Side-chain substitutions in a minibinder against ribose-5-phosphate isomerase A

The target is ribose-5-phosphate isomerase A.

Target sequence: MNLKQLAGEYAATFVKDGMKIGLGTGSTVYWTIEKLGERVKEGLSFQAVPTSKETEVLAQQLNIPLISLNDIQSLDLTIDGADEIDSNLHLIKGGGGALLREKIVASSSKELLIIADESKLVTHLGTFPLPVEIIPFSWKQTESKIQSLGCQTTLRLKNNETFITDNNNMIIDCVFPHNITNPANLHNHLKMITGVVETGLFVNMTSKAIIGTKNGIQEL

Starting binder sequence: SSVLSEEELEEMLEALQKIADKNKNKPSLEKLIIQMEAVVENVEDEEEMLEELEYHLSIFMQIAQ

The two are predicted to dock like this:
């Protein structure tokens, strides 16, 4: 049983005629987008804002109508994945490198629906590396300041080259030796570092989580 | 087709654990092993699993060195 597909396809049922929605990025949301493409062929009418160039391309291939976030006041719903979901529904996101646009889209939405398989549920955040998007200028100085918060860091690579986000930025992946017990505080400290654009900590943003489990869908 | 067998994945994880054991001052390495174990256990699509493993392994190797 593909638990990502189970969660992703279930989440598509939350999209109603006339909605303006955010479409996340990643392997779980892929199933939502595929299912929505089928529903568009069946007559479902909605408009979407993608969180990445990757999602934009997939949505276009499926004839999902896209709009610019600049042309609307807010989104009714965003559907997106997560790398970790804690017991308070705080998230780590950004394993795929789209965290900045994901957070902008989510923060412009009335509701954020998070989808994942059950392996993403944790008691405390921080086993998955925390992505931090940074501007490229003097990035080693920014990395050093991030390290001072008590983590080990790496510059994200892809095919042995520096990973560049859709926003022409870099990502520092942070691994903390202990659990992240206060995600809001850590997020705020990271955001205050000059050169940091955004963090993968999505604190108090989740409206509902749809979890694919061996026993079916679990709503949290 | 499979790039790595279940035995080869287990052997890789055991080798990484030995590296982590030699680098106890870097407890983040153990966390990365836990993530890679979860990927092997829970990601059914082989191509997706290998991509997720490569992501975590890259971070592991950079921290270990």
């Amino acid at each position: 049983m593909n638990l990502k597909q189970l969660a992703g396809e279930y989440a598509a049922t939350f999209v109603k005629d006339g909605m303006k929605i955010g479409l996340g990025t990643g392997s779980t949301v892929y199933w939502t987008i595929e299912k929505l493409g089928e529903r568009v062929k069946e007559g479902l009418s909605f408009q979407a804002v993608p969180t990445s160039k990757e999602t934009e391309v997939l949505a276009q291939q499926l004839n999902i109508p896209l709009i610019s976030l600049n042309d609307i006041q807010s989104l009714d719903l965003t559907i997106d994945g997560a790398d970790e979901i804690d017991s308070n529904l705080h998230l780590i996101k950004g394993g795929g490198g789209a965290l900045l646009r994901e957070k902008i889209v989510a923060s412009s939405s009335k509701e954020l629906l998070i989808i994942a398989d059950e392996s993403k549920l944790v008691t405390h955040l921080g086993t998955f590396p925390l992505p931090v998007e940074i501007i490229p200028f003097s990035w080693k100085q920014t990395e050093s300041k991030i390290q001072s918060l008590g983590c080990q860091t790496t510059l994200r690579l892809k095919n042995n080259e520096t990973f560049i986000t859709d926003n022409n930025n870099m990502i520092i992946d942070c691994v903390f030796p202990h659990n992240i017990t206060n995600p809001a505080n850590l997020h705020n400290h990271l955001k205050m570092i000059t050169g940091v654009v955004e963090t993968g900590l999505f604190v108090n943003m989740t409206s509902k989580a749809i979890i694919g489990t061996k026993n079916g869908i679990q709503e949290l | 087709s499979s790039v790595l067998s279940e035995e080869e994945l287990e052997e890789m994880l055991e080798a990484l654990q030995k590296i982590a054991d030699k680098n106890k001052n870097k407890p983040s390495l153990e966390k990365l092993i836990i993530q890679m174990e979860a990927v092997v256990e829970n990601v059914e699509d082989e191509e997706e699993m290998l991509e997720e493993l490569e992501y975590h392994l890259s971070i592991f190797m950079q921290i270990a060195q």

Every structure and outcome described here is a computed prediction, and none has been measured in the laboratory.

The first trial, S28F+N42H, is predicted to bind far better than the starting design, which has no reliable placement on the target. Both substitutions lie in the binder's second helix. F28 rests against target C151, Q152, V175, F176 and P177, while H42 meets target S119. A phenyl ring can cover this largely nonpolar patch as a serine cannot, which may explain the gain, although the two changes are not separated here. The variant becomes the parent, the design on which further substitutions are made.

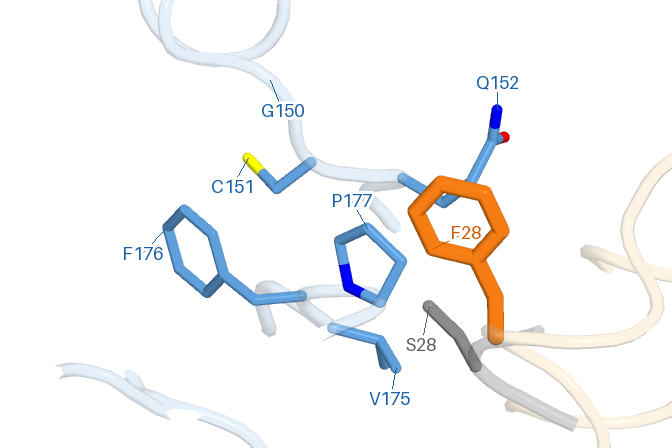
S28F beside target C151, Q152, V175, F176 and P177, with the old side chain gray, the new one orange and the target's residues blue. These views use one predicted model apiece and draw its polar contacts as dashes; some don't hold up in repeat predictions, and the text doesn't count them.

F28L+I63R ranks far worse than the parent and has no dependable bound position. In the parent, I63 of the third helix shares target Q152 and V175 with F28. Leucine keeps position 28 hydrophobic, whereas arginine brings a long, charged side chain toward the valine. Arginine is therefore the likelier culprit on chemical grounds, but either could contribute.

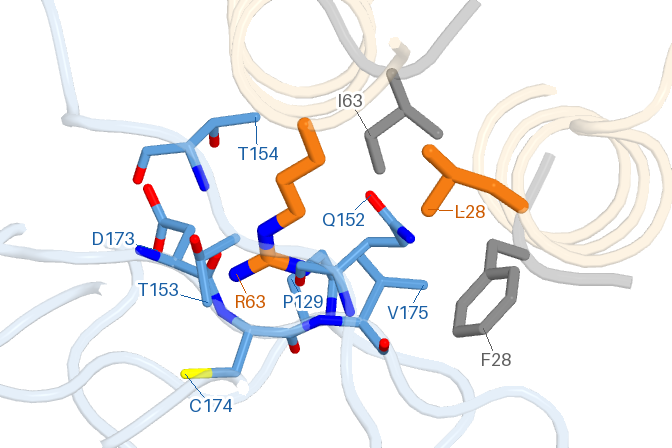
F28L+I63R laid onto the parent's pose, near target Q152, T154 and V175.

Q35Y+H42N is predicted to impair binding severely. The parent's Q35, in the second helix, lies against target loop residues T127 and F128, and its H42 against target S119. The variant cannot be placed with confidence. A rigid tyrosine ring may not fit where a flexible glutamine does, though the loss of histidine is also a possible cause.

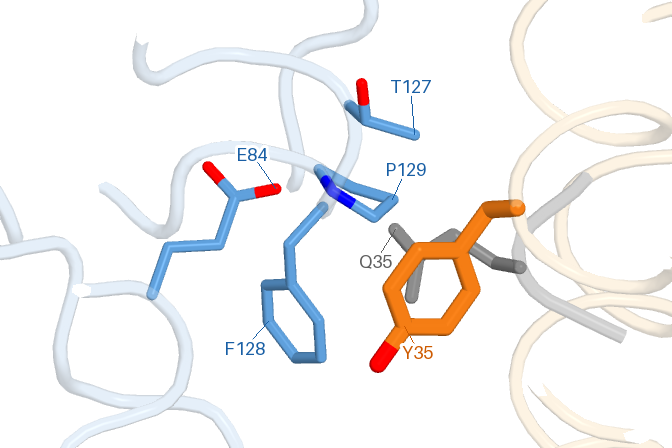
Q35Y with target E84, T127, F128 and P129.

With K31L+L32V+H42N, predicted binding is much worse, and no clear complex emerges. In the parent, K31 of the second helix hydrogen-bonds to the backbone of target G126, F176 and H178, and its neighbor L32 touches target V175. Lysine's ammonium group suits a cluster of backbone carbonyls, to which leucine can donate nothing. That loss is a plausible cause, with the shorter valine perhaps adding to it.

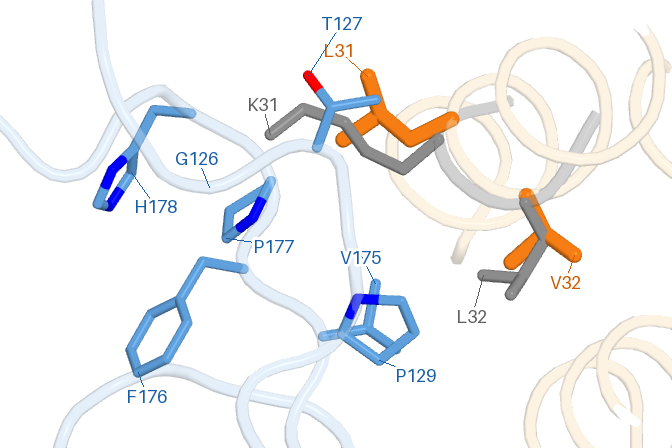
K31L+L32V superposed on the parent's pose, with target G126, V175, F176 and H178.

K31E+L32K+Y55D also ranks far worse, leaving the binder's position uncertain. Glutamate reverses the charge at 31, and lysine puts a charge where L32 meets target V175. In the third helix, aspartate replaces a tyrosine that lies against target F128, R156 and D173 and hydrogen-bonds to the last two. It lacks the ring and could repel D173. Any of these changes might account for the result.

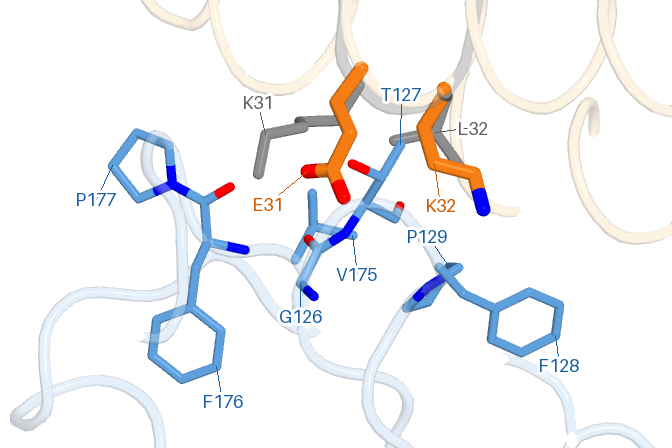
K31E+L32K set on the parent's pose, near target G126, T127, V175 and F176.

The combination K31H+L32Y+E48S is predicted to bind far worse, again without a settled pose. Histidine is shorter than lysine and usually uncharged, so it is unlikely to reproduce the backbone bonds of K31. Tyrosine adds bulk beside target V175. Serine removes the third helix's E48, which forms a salt bridge with target K4 and a hydrogen bond with target S27. The blame cannot be divided from this trial.

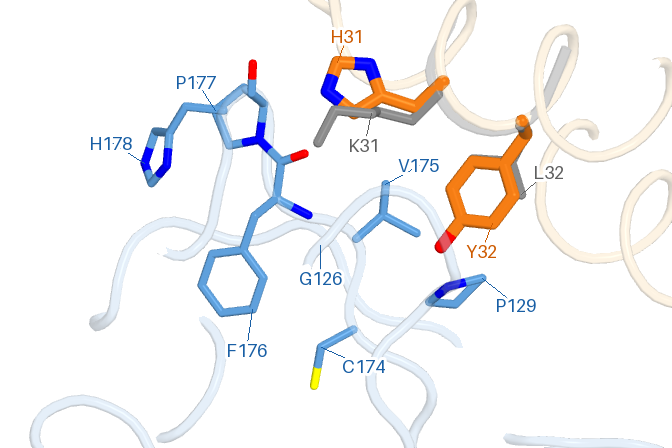
K31H+L32Y overlaid on the parent's pose, with target G126, V175, F176 and H178.

P27K ranks worse. Both the old and the new residue, early in the second helix, contact target P177, so the contacts do not explain the decline. Proline may help to fix the start of the helix, or its ring may suit the target proline better than a mobile, charged chain.

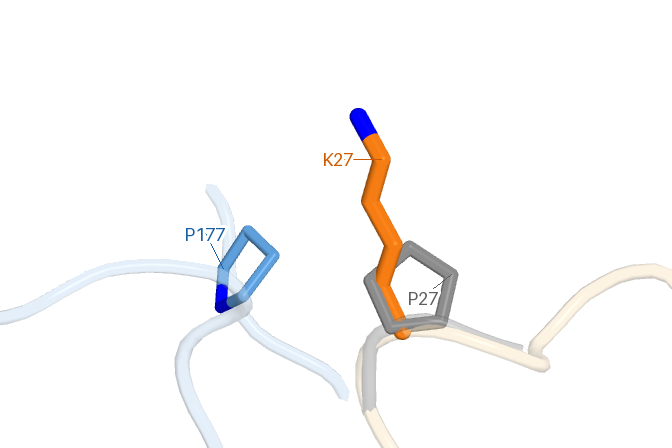
P27K next to target P177.

A38K is predicted to improve binding. The alanine, in the second helix, makes no lasting contact with the target, while lysine reaches far enough to graze target S119 and V122. Its length and polar tip may extend the edge of the interface, although such light contact is only a partial explanation. K38 joins F28 and H42 in the new parent.

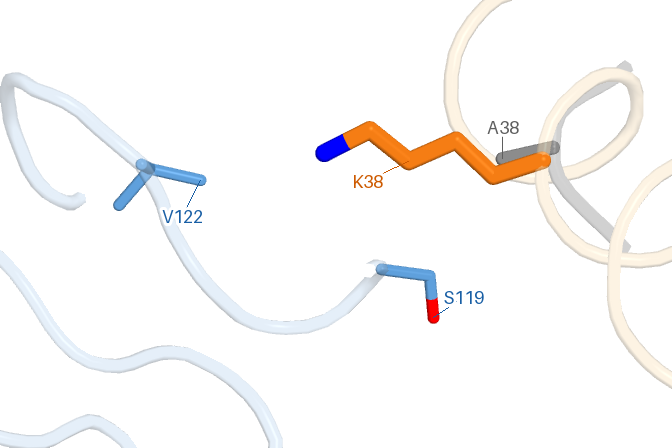
A38K with target S119 and V122.

S58D leaves predicted binding about the same. Serine, in the third helix, has no consistent partner on the target, and aspartate only brushes target L157. A carboxylate has little to gain from a leucine side chain, and the substitution is not kept.

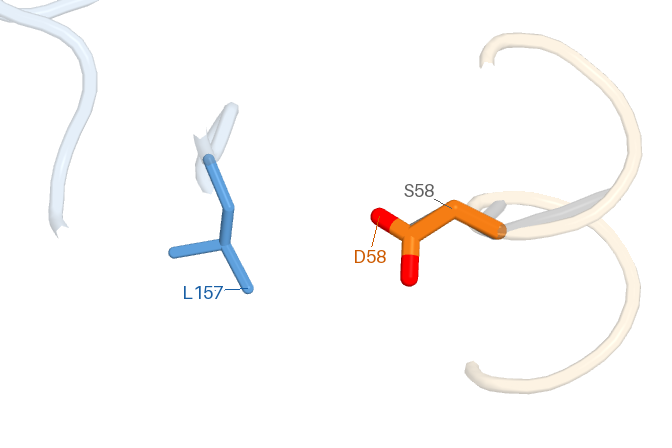
S58D near target L157.

F28E+Q35M+I63T ranks far worse. E28 retains only target Q152 from the patch that phenylalanine covers, and T63 makes only faint contact with target Q152, T153 and T154. M35 keeps the same partners as glutamine, target T127 and F128. Elsewhere, binder L32, Y55 and H56 lose their contacts with target V175, D173 and P129, respectively. Binder K38 gains a backbone hydrogen bond to target S119, and binder E44 a contact with target N2, but these do not compensate. Making both 28 and 63 polar probably loosens this hydrophobic part of the interface.

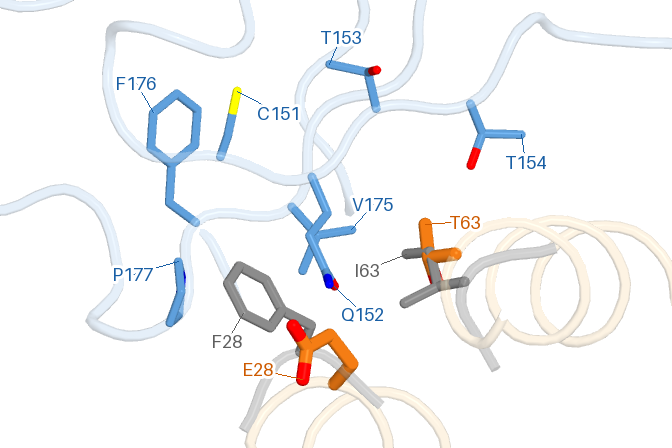
F28E+I63T with target Q152, T153, T154, V175 and P177.

For I63L, the ranking is essentially unchanged. Leucine preserves isoleucine's contacts with target Q152 and V175 and adds target T154. The site apparently accepts either shape of a medium-sized aliphatic side chain, and the extra contact brings no clear advantage. The parent keeps I63.

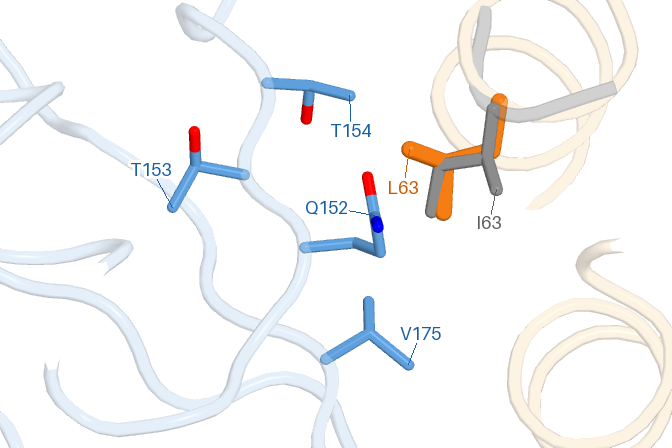
I63L against target Q152, T154 and V175.

L32Y is predicted to bind far worse. Leucine sits against target V175, whereas the tyrosine variant has no trustworthy pose. The larger, hydroxyl-bearing ring probably crowds this spot or disturbs the binder's own helix packing. Because this one substitution is enough, the earlier result for K31H+L32Y+E48S says little about K31 or E48.

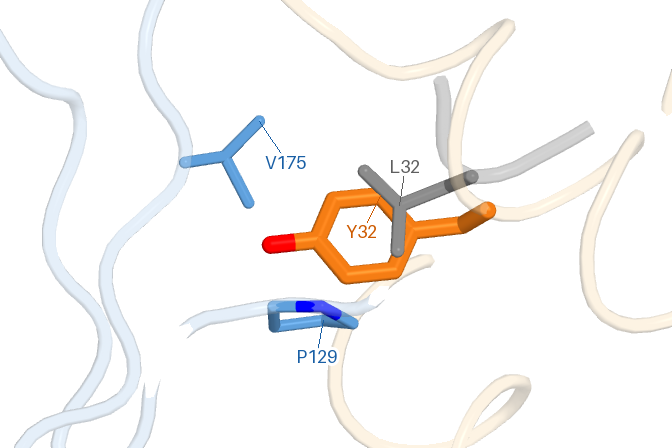
L32Y beside target P129 and V175.

E44D makes no appreciable difference to predicted binding. In the loop between the binder's second and third helices, either acid just skims target M1 and N2. Shortening the side chain while keeping its charge seems to matter little at such a loose contact, and E44 stays.

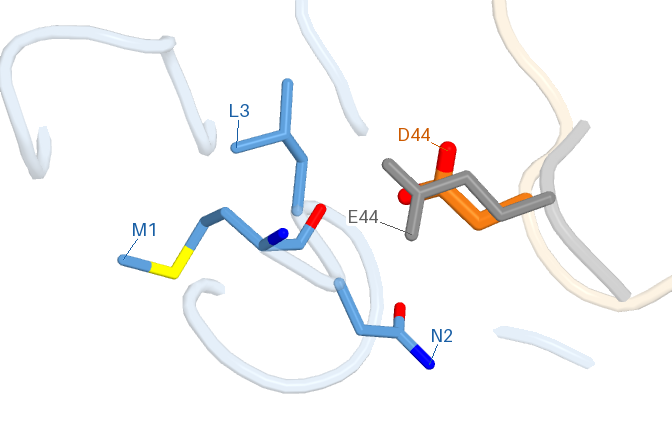
E44D near target M1, N2 and L3.

H42N ranks about level with the parent. Asparagine meets target S119 just as histidine does, so either polar residue appears adequate, and H42 is retained. This suggests that S28F drives the first trial's gain, and that Q35Y and K31L+L32V drive the losses in their trials. The inference is tentative because those designs lack K38, which also approaches target S119.

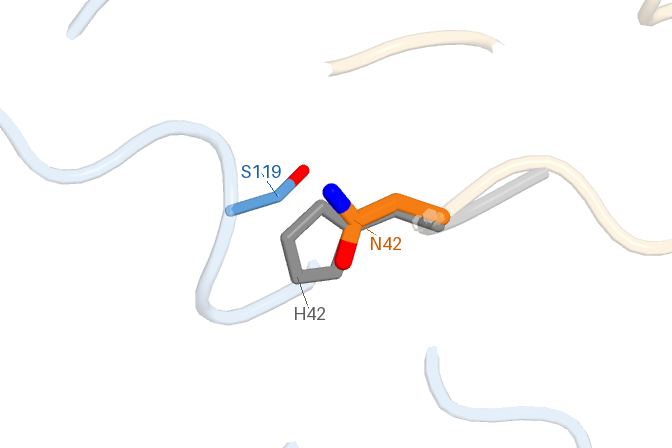
H42N beside target S119.

V43T+E44D is predicted to bind about as well as the parent. Neither valine nor the similarly shaped threonine at loop position 43 engages the target steadily. D44 keeps its light touch on target M1 and N2 and extends it to L3. This loop seems tolerant of conservative changes, and neither is carried forward.

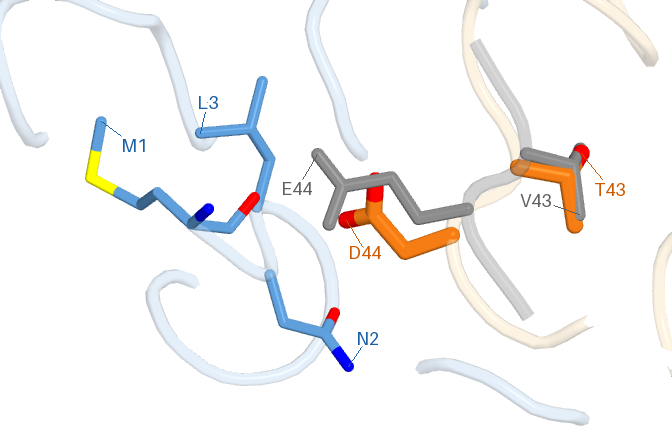
V43T+E44D with target M1, N2 and L3.

F28V+Q35M+I63L is predicted to bind better. V28 holds target Q152, V175 and P177 but gives up C151 and F176. M35 takes glutamine's place against target T127 and F128, and L63 lies against target Q152 and T154, letting go of V175. Binder N25 now reaches target Q152, and binder K38 hydrogen-bonds to the backbone of target S119. Position 28 thus needs no aromatic ring in this setting, and methionine's flexible, nonpolar chain may suit the target phenylalanine. I63L alone is neutral, which points toward the other substitutions or their combination. All three enter the parent.

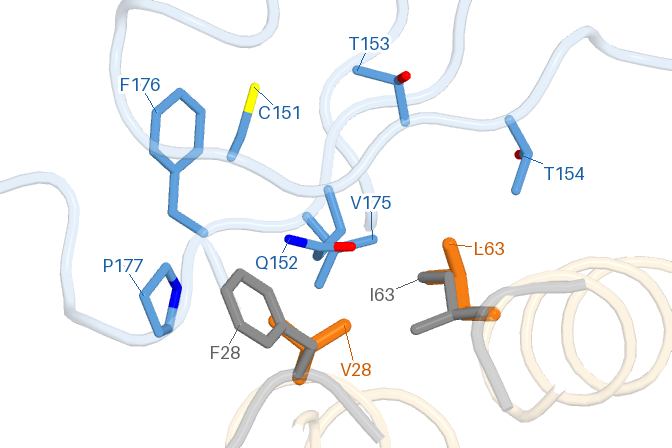
F28V+I63L with target Q152, T154, V175 and P177.

K31Y+E44D+I59L ranks far worse, and the complex is no longer well defined. In the parent, K31 bonds to the backbone of target G126, F176 and H178, E44 bonds to the backbone of target M1, and I59 of the third helix lies against target P129 and D173. E44D is tolerated in the previous parent and I59L is conservative, so suspicion falls on the tyrosine, which cannot mimic an ammonium group. Neither companion is cleared, however.

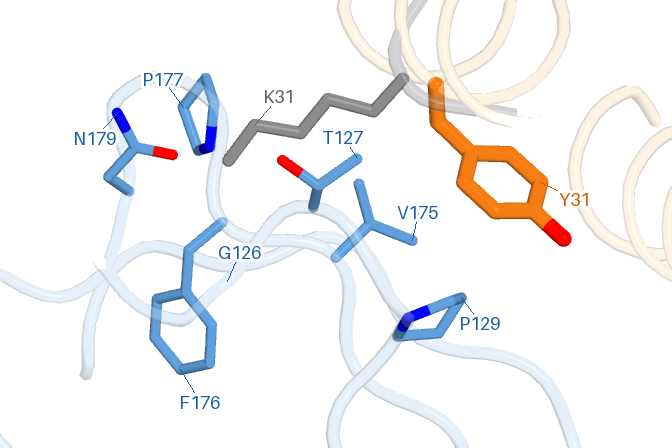
K31Y with target G126, T127, V175 and F176.

K26N+M35Q is predicted to impair binding. K26, at the start of the second helix, has no stable target contact. N26 forms a hydrogen bond to target Q152, but binder N25 loses its contact with that residue. Q35 keeps methionine's partners, target T127 and F128, and binder Y55 gains target P129. Added contacts therefore do not ensure a better ranking. The result fits a preference for methionine at 35, although K26N could also be responsible.

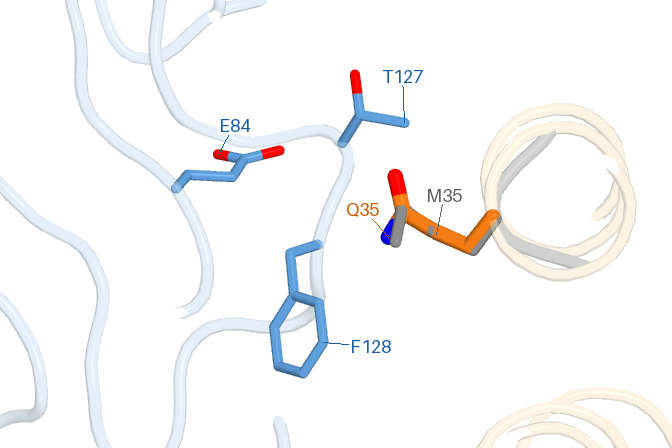
M35Q beside target E84, T127 and F128.

The best design overall is the parent established by F28V+Q35M+I63L. It differs from the start by S28V+Q35M+A38K+N42H+I63L, has a confidently modelled interface and is predicted to bind far better.

Final binder sequence: SSVLSEEELEEMLEALQKIADKNKNKPVLEKLIIMMEKVVEHVEDEEEMLEELEYHLSIFMQLAQ

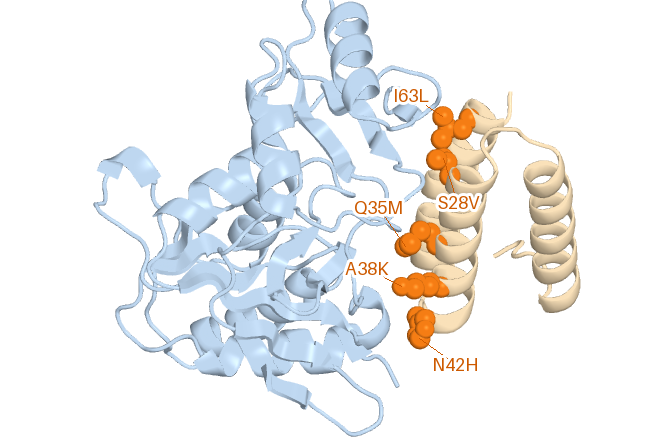
The final complex, with the target pale blue, the binder pale orange and the side chains that differ from the start shown as orange spheres.

Against this target, the predictions favor nonpolar side chains around target Q152, V175 and P177: proline at binder position 27, valine or phenylalanine at 28, leucine at 32, and leucine or isoleucine at 63. Against target T127 and F128, they favor a flexible, unbranched residue at 35, probably methionine. They also favor lysine at 31, bonded to the target backbone, although it is never replaced alone, and lysine at 38, reaching target S119.

In the third helix, the modelled interface includes Y55 against target F128, R156 and D173, H56 and I59 against target P129, and salt bridges from E48 and E52 to target K4. These are sensible to keep, though their individual contributions are untested. Binder positions 42, 43, 44 and 58 accept the small changes tried without predicted gain. The clearest substitutions to avoid are tyrosine at 32 and lysine at 27. Evidence from combined substitutions also argues against tyrosine at 35, any of the tested replacements for K31, and charged or polar residues at 28 and 63.